The starting design is an antibody Fv modelled against the strands and an adjoining loop of an HPr domain-containing protein from unclassified Candidatus Omnitrophota.

Target: MVTIKKKLVVRNKQGLHARPAALFVQIANKFDSEVTVVKDDLEVNGKSIMGILTLAAEKDSSITIIATGKDAHQALLELEKIVTVEETEQKHKAQDASLKARTEAHRGGQAPHSGGQVKHTSEGKAKRCSS

Starting design: VH: QVQLQQSGPRLVRPSQTLSLTCAISGDSITNQHYAWSWIRQSPSRGLEWLGRTNANPYGTNYYAVSVKSRITVNPDTSRNQFTLQLNSVTPEDTALYYCARALRKDGEPIVFAYWGQGTLVTVSS VL: QSALTQPASVSGSPGQSITISCTGTSSDVGHLEHVSWYQQHPDKAPKVLLYDVSKRASGVSSRFSGSKSGNTASLTISGLQAEDQADYHCSSSINYPIRVFGGGTKLTVL

In silico complex, binder last:
């Protein structure tokens, strides 16, 4: 068993709210490793959407991700991307529909494309609503 | 003033469950600056950390590998206390059991500044 | 079989300085994070002396000091007094969030 621990600064413009939180949990659940996230001594299960939302991790806040298991290294690498890499606007629109109420007949959003690094400017959106 | 008051039986038969309670006064078990821990002490193993809870329903309780298959630490927020349950005890579980409050830093319990009074539990027939 | 090794006993005369070592013996504790030290008199619960290697707990005399070099942490007691006769325990983090204690050191004041 391997335990990997890394302290990160949240660089995602929306923090770990709404769509980034849903993506984090989705990715964490793909790995066998246990995932724990800590902010300001609040410790949550990284595979729990309610856990991640409870953190209220805004942009520029610090969190620590702890992964334990055979695939801990890869899990941390993928989860770090969600926390530290700015999203592209196209990925935002396509991902917003997965866990929250959606814009009806949403065709203004573009599906995320495979392989692209997340870069974005998410101006003008309410953070918690992930519209 | 924070105080940790322990209670529970002092004699437990082999194969039964050892159960101890730690009542907290002067602080709330839900205070996220702290972890609520059980530690035992025996001549053969010295001080041995057993496990802890943060009393967070969205968090995880953690246990020492040596007892992980047999131990549960349960918070009870309504009574401001936490319990130790250790299943299938043997005479090697005979020890002085302490509860303790740990200050946390970045989630890690870094120091145990407050200890219960200790409960000597003997496991024998 | 603790992952932290302490000498079983040390002794000193009143007024002397003594040092108790605590050495990580596995890769899991070799870096010694958040080292803390506890004094325990007979029939008493442990009392914290130091945490984070060298920070003194409230009310602890400046005669107690701590340091770390490599995989060994040290507790130094200067101006040894009769009441310093006790058991001393070190503790360190291992894999998050697990703590481990050393085997303990009996200090005898001669």
């Amino acid at each position: 068993m391997v335990t990997i621990k890394k302290k990160l600064v949240v660089r995602n413009k929306q923090g770990l709210h709404a769509r980034p939180a849903a993506l984090f949990v989705q990715i964490a659940n793909k790995f066998d490793s246990e995932v724990t996230v800590v902010k300001d001594d609040l410790e949550v299960n990284g595979k729990s959407i309610m856990g991640i939302l409870t953190l209220a991790a805004e942009k520029d806040s610090s969190i620590t991700i702890i992964a334990t298991g055979k695939d801990a290294h890869q899990a941390l690498l993928e989860l770090e991307k969600i926390v530290t890499v700015e999203e592209t606007e196209q990925k935002h629109k396509a991902q917003d529909a997965s866990l929250k109420a959606r814009t009806e007949a949403h065709r203004g959003g573009q599906a995320p494309h495979s392989g692209g690094q997340v870069k974005h400017t998410s101006e003008g959106k309410a953070k918690r609503c992930s519209s | 003033q924070v105080q940790l008051q322990q209670s529970g039986p002092r004699l437990v038969r082999p194969s039964q469950t050892l159960s101890l309670t730690c009542a907290i006064s002067g602080d709330s078990i839900t205070n996220q600056h702290y972890a609520w821990s059980w530690i035992r002490q025996s001549p053969s193993r010295g001080l041995e950390w057993l496990g802890r809870t943060n009393a967070n329903p969205y968090g995880t309780n953690y246990y020492a590998v040596s007892v992980k298959s047999r131990i549960t630490v349960n918070p009870d927020t309504s009574r401001n206390q936490f319990t130790l349950q250790l299943n299938s005890v043997t005479p090697e579980d005979t020890a002085l059991y302490y509860c303790a409050r740990a200050l946390r830093k970045d989630g890690e319990p870094i120091v145990f500044a407050y200890w219960g009074q200790g409960t000597l539990v003997t496991v024998s027939s | 079989q603790s992952a932290l090794t302490q000498p079983a006993s040390v002794s000193g005369s009143p007024g002397q300085s003594i040092t108790i070592s605590c050495t990580g013996t596995s890769s899991d504790v070799g870096h010694l994070e958040h080292v803390s030290w506890y004094q325990q008199h007979p029939d008493k619960a442990p009392k914290v002396l130091l945490y984070d290697v060298s920070k003194r707990a409230s009310g602890v005399s400046s005669r107690f000091s701590g340091s770390k070099s490599g995989n060994t942490a040290s507790l130094t007691i200067s101006g040894l007094q009769a009441e310093d006769q006790a058991d001393y325990h070190c503790s360190s983090s291992i894999n998050y969030p697990i703590r481990v204690f050393g085997g303990g050191t009996k200090l005898t004041v001669l």

All structures and binding effects here are computed predictions, not measurements. Antibody residues are prefixed H: (heavy) or L: (light) and numbered sequentially along each chain; target residues have no prefix.

The target's Glu43 forms a salt bridge with H:Arg52 and hydrogen bonds with H:Asn56 and L:Tyr96. CDR-H2 also lies along Asn45, while CDR-H3 reaches Asp41 and Lys5. Each mutant is built on, and compared with, the template: the best design so far.

## H:Y58V

Owing to H:Y58V, the predicted complex weakens sharply. In CDR-H2, H:Tyr58 pairs backbone to backbone with Asn45 and rests against Met50 and Gly51 on a helix. Valine yields no reliable pose, perhaps because it is too short to replace the ring's packing.

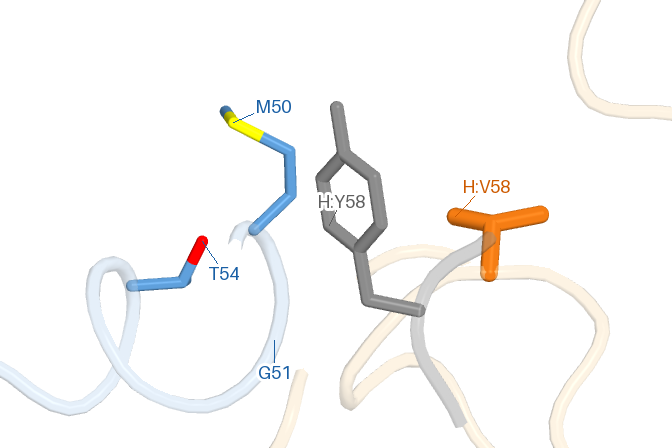
H:Y58V laid onto the template's pose near Met50, Gly51 and Thr54, with the old side chain gray, the new one orange and target residues blue. Dashes in these pictures mark polar contacts in a single prediction; only those that persist from model to model count as bonds in the text.

## H:Q32R

What H:Q32R does, basically, is leave predicted binding as it was. The pose shifts, but arginine leans on Leu42 from CDR-H1 just as glutamine does, without forming a salt bridge to the nearby aspartates. The template stays.

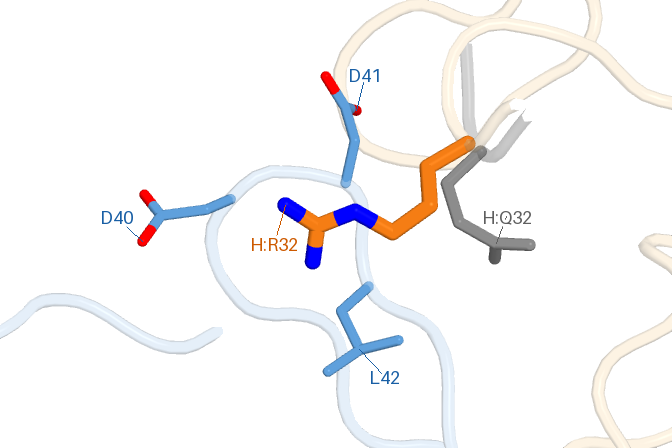
H:Q32R beside Asp40, Asp41 and Leu42.

## H:Y58D

Predicted binding under H:Y58D is severely impaired, and the antibody cannot be placed with confidence. Aspartate is small and charged, probably a poor substitute for an aromatic ring against Met50 and Gly51.

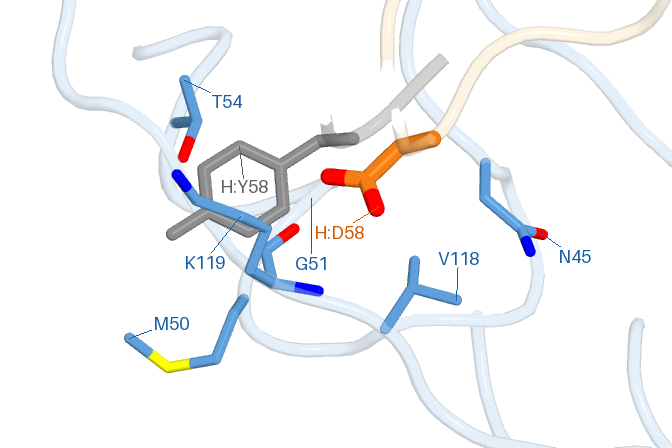
H:Y58D with Asn45, Met50, Gly51 and Thr54.

## L:Y96L

For L:Y96L, the computed call on binding is strongly unfavorable. L:Tyr96 in CDR-L3 hydrogen-bonds to Glu43 and packs against both it and Ile66. Leucine gives no dependable pose. It lacks both the hydroxyl and the flat ring, and either loss could matter.

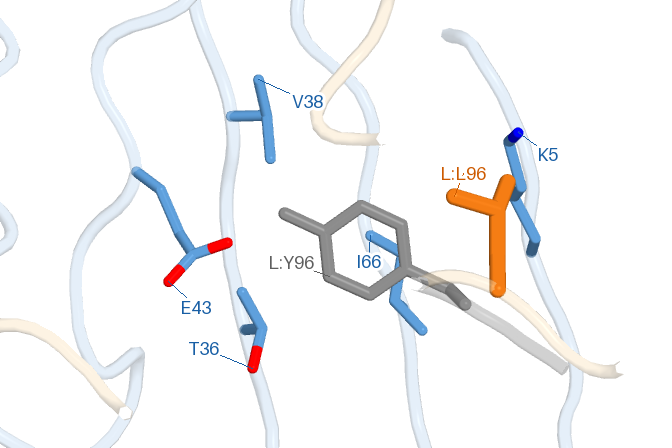
L:Y96L laid onto the template's pose near Thr36, Glu43 and Ile66.

## H:L103D

Owing to H:L103D, the modelled complex strengthens, and this mutant becomes the template. Neither residue at this CDR-H3 position keeps steady contact with the target, so the effect looks indirect, possibly through loop shape. As the pose shifts, H:Gln32 gains a hydrogen bond to the Asp40 backbone and H:His33 settles against Asp41, while H:Arg104 loses its bond to the Asp41 backbone.

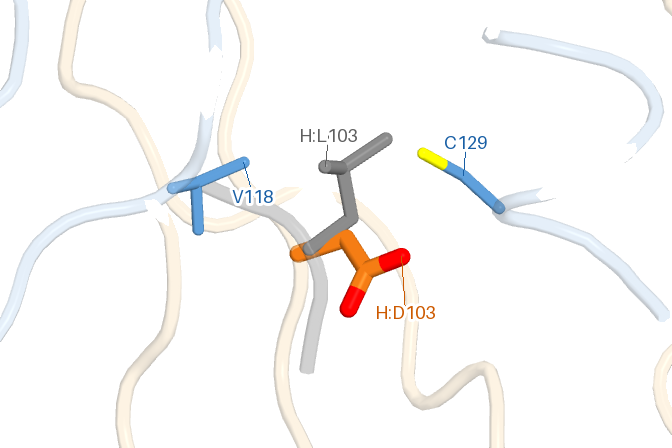
H:L103D in the new pose, with Val118 and Cys129.

## H:Q32V

H:Q32V basically leaves expected binding unchanged, so the template keeps glutamine. Valine gives up the Asp40 backbone bond and the Leu42 contact, resting on Asp41 instead. H:Arg104 regains its bond to the Asp41 backbone, which may offset those losses.

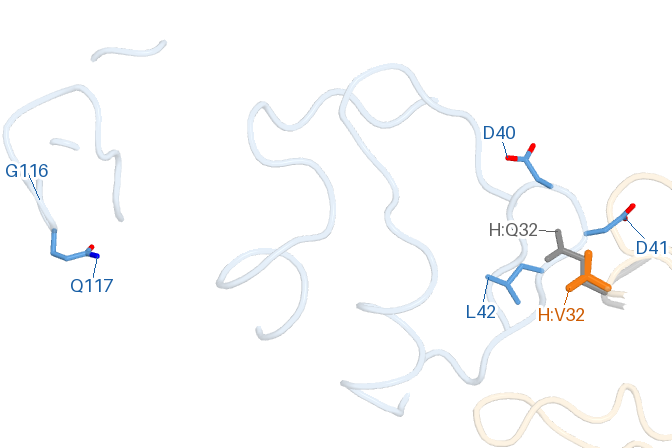
H:Q32V with Asp40, Asp41 and Leu42.

## L:A57S

Modelled binding under L:A57S is preserved. Neither alanine nor serine at this CDR-L2 position engages the target consistently. H:Gln32 picks up packing against Asp41 in the shifted pose, but the swap is not carried forward.

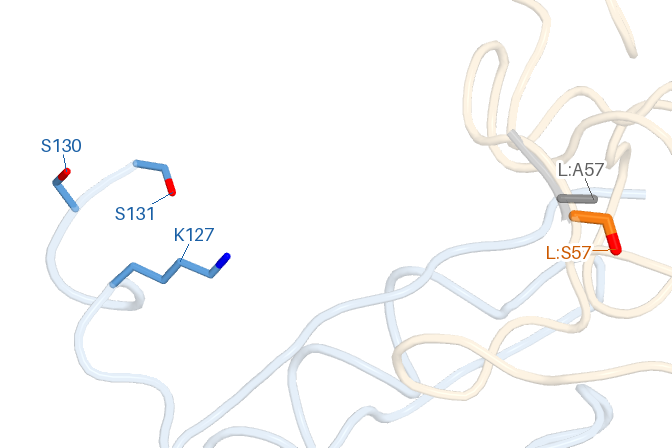
L:A57S with Lys127, Ser130 and Ser131.

## H:T60F

The predicted verdict on H:T60F is favorable, and the swap joins the template. H:Thr60 in CDR-H2 only grazes Thr36, Glu43 and Asn45. Phenylalanine lies against Glu34, Thr36 and Asn45, and its backbone hydrogen-bonds to Glu43. The framework's H:Tyr62 also gains packing and a hydrogen bond with Glu34. The ring seems to cover strand surface that threonine cannot reach; even polar side chains offer carbon atoms to pack against.

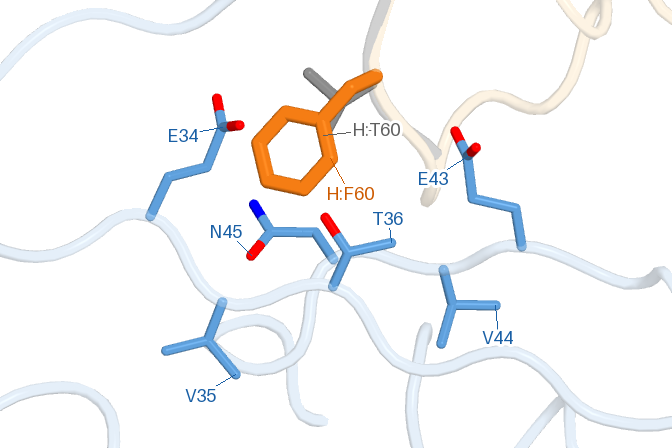
H:T60F in the new pose, with Glu34, Thr36, Glu43 and Asn45.

## H:N56W

With H:N56W, the complex is predicted to weaken. Asparagine's hydrogen bond to the Glu43 backbone gives way to tryptophan packing against Leu42. The bulk appears to nudge the neighboring interface out of place, since H:Phe60 and H:Tyr62 both lose touch with Glu34.

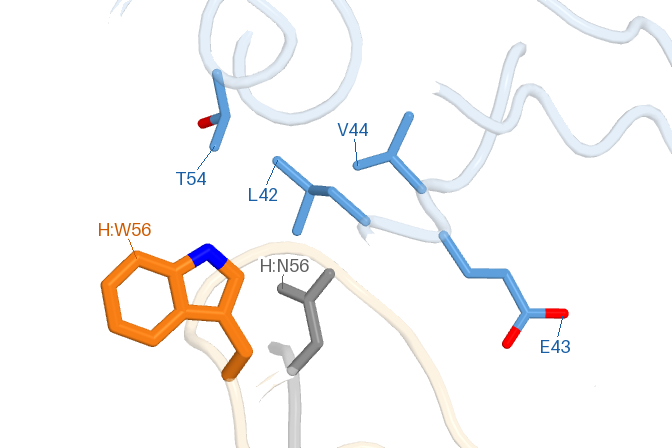
H:N56W with Leu42, Glu43 and Val44.

## L:I98L

What L:I98L does is leave computed binding about where it was, and the template stands. Neither of these similar hydrophobic residues holds a lasting target contact from CDR-L3. H:Tyr62 loses its packing against Glu34, at no evident cost.

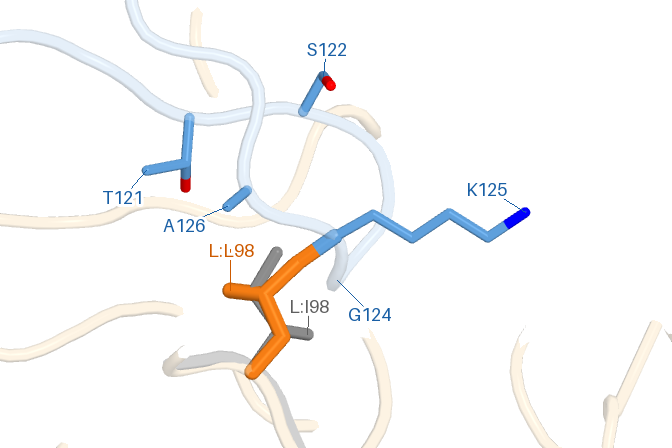
L:I98L in the new pose, with Thr121, Ser122 and Lys125.

## L:I98R

Expected binding under L:I98R is impaired, although arginine makes no stable target contact either. H:Tyr62 loses both its packing and its hydrogen bond with Glu34, while H:Arg104 and H:Asp106 gain hydrogen bonds to Asp41. These mixed changes do not clearly explain the decline.

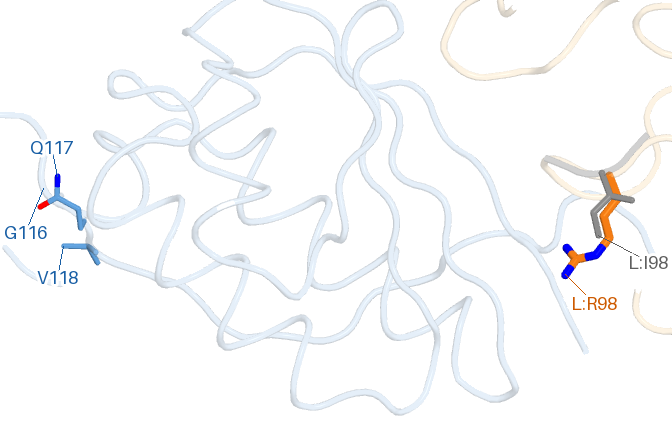
L:I98R with Gly116, Gln117 and Val118.

## H:G59L

For H:G59L, the modelled call is strongly unfavorable. H:Gly59 just brushes Glu43, Val44 and Asn45, and leucine leaves no trustworthy pose. Glycine fits tight spaces and permits unusual backbone angles, so a side chain here may crowd the target strand or distort CDR-H2.

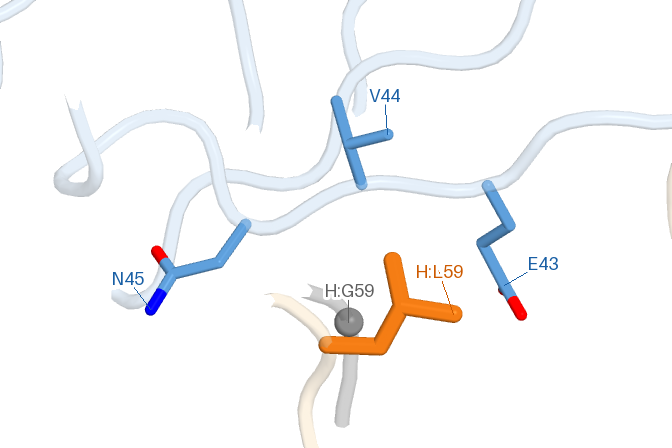
H:G59L with Glu43, Val44 and Asn45.

## H:Q32W

Owing to H:Q32W, the computed complex weakens. The pose shifts, yet tryptophan, like glutamine, hydrogen-bonds to the Asp40 backbone and sits against Asp41 and Leu42. The contacts do not account for the loss.

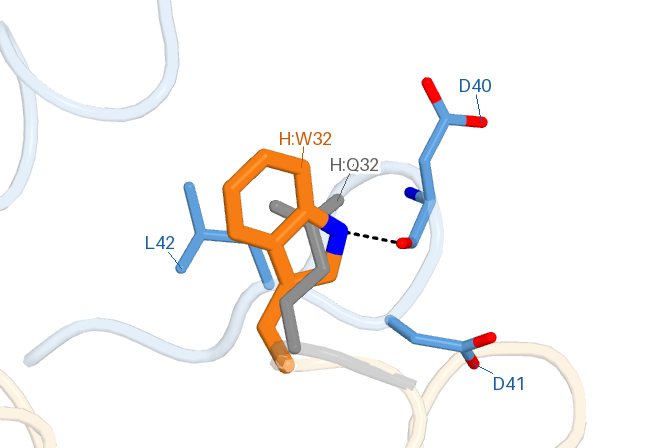
H:Q32W in the new pose, with Asp40, Asp41 and Leu42.

## H:R104K

What H:R104K does, basically, is boost predicted binding, and it enters the template. Lysine keeps arginine's salt bridge to Glu43 and packing against Asp41, and adds a hydrogen bond to the Asp41 backbone. H:Gln32 and H:His33 gain contacts with Asp40, and the H:Asp106 backbone bonds to Asp41, though H:Phe60 and H:Tyr62 let go of Thr36. The slimmer cation may let the antibody settle better around this acidic loop.

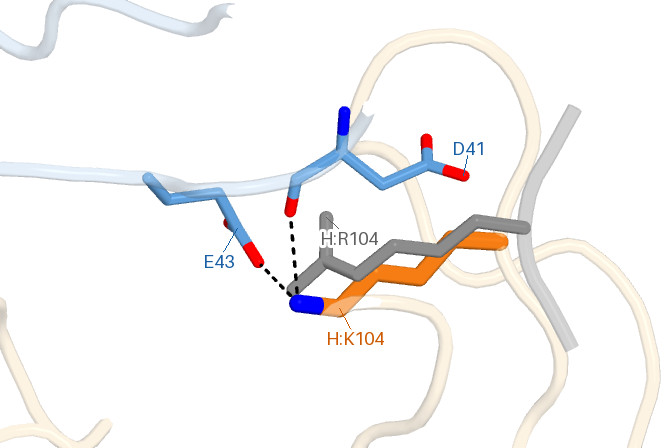
H:R104K with Asp41 and Glu43.

## What the target wants

The best design carries H:L103D, H:T60F and H:R104K. It ranks far above the start and has a confidently predicted interface.

Final design: VH: QVQLQQSGPRLVRPSQTLSLTCAISGDSITNQHYAWSWIRQSPSRGLEWLGRTNANPYGFNYYAVSVKSRITVNPDTSRNQFTLQLNSVTPEDTALYYCARADKKDGEPIVFAYWGQGTLVTVSS VL: QSALTQPASVSGSPGQSITISCTGTSSDVGHLEHVSWYQQHPDKAPKVLLYDVSKRASGVSSRFSGSKSGNTASLTISGLQAEDQADYHCSSSINYPIRVFGGGTKLTVL

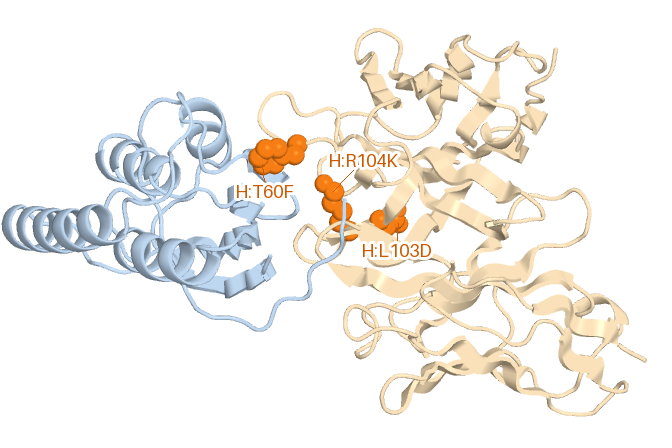
The final complex, with the target pale blue, the antibody pale orange and the side chains from H:L103D, H:T60F and H:R104K as orange spheres.

The predictions favor positive charges and hydrogen-bond donors around Glu43, supplied by H:Arg52, H:Lys104, H:Asn54, H:Asn56 and L:Tyr96. They also favor aromatic packing: H:Tyr58 against Met50 and Gly51, H:Phe60 and H:Tyr62 at Glu34, and L:Tyr96 against Ile66.

The Asp40–Asp41 loop is held by H:Gln32, H:His33 and CDR-H3, where lysine outranks arginine at H:104 and aspartate outranks leucine at H:103, apparently indirectly. Acidic H:Asp106 and H:Glu108 pair with Lys7 and Lys5.

The predictions argue most strongly against trading H:Tyr58 or L:Tyr96 for smaller, nonaromatic residues, or adding bulk at H:Gly59. They also disfavor arginine at L:98 and tryptophan at H:56 or H:32, although H:32 tolerates arginine and valine.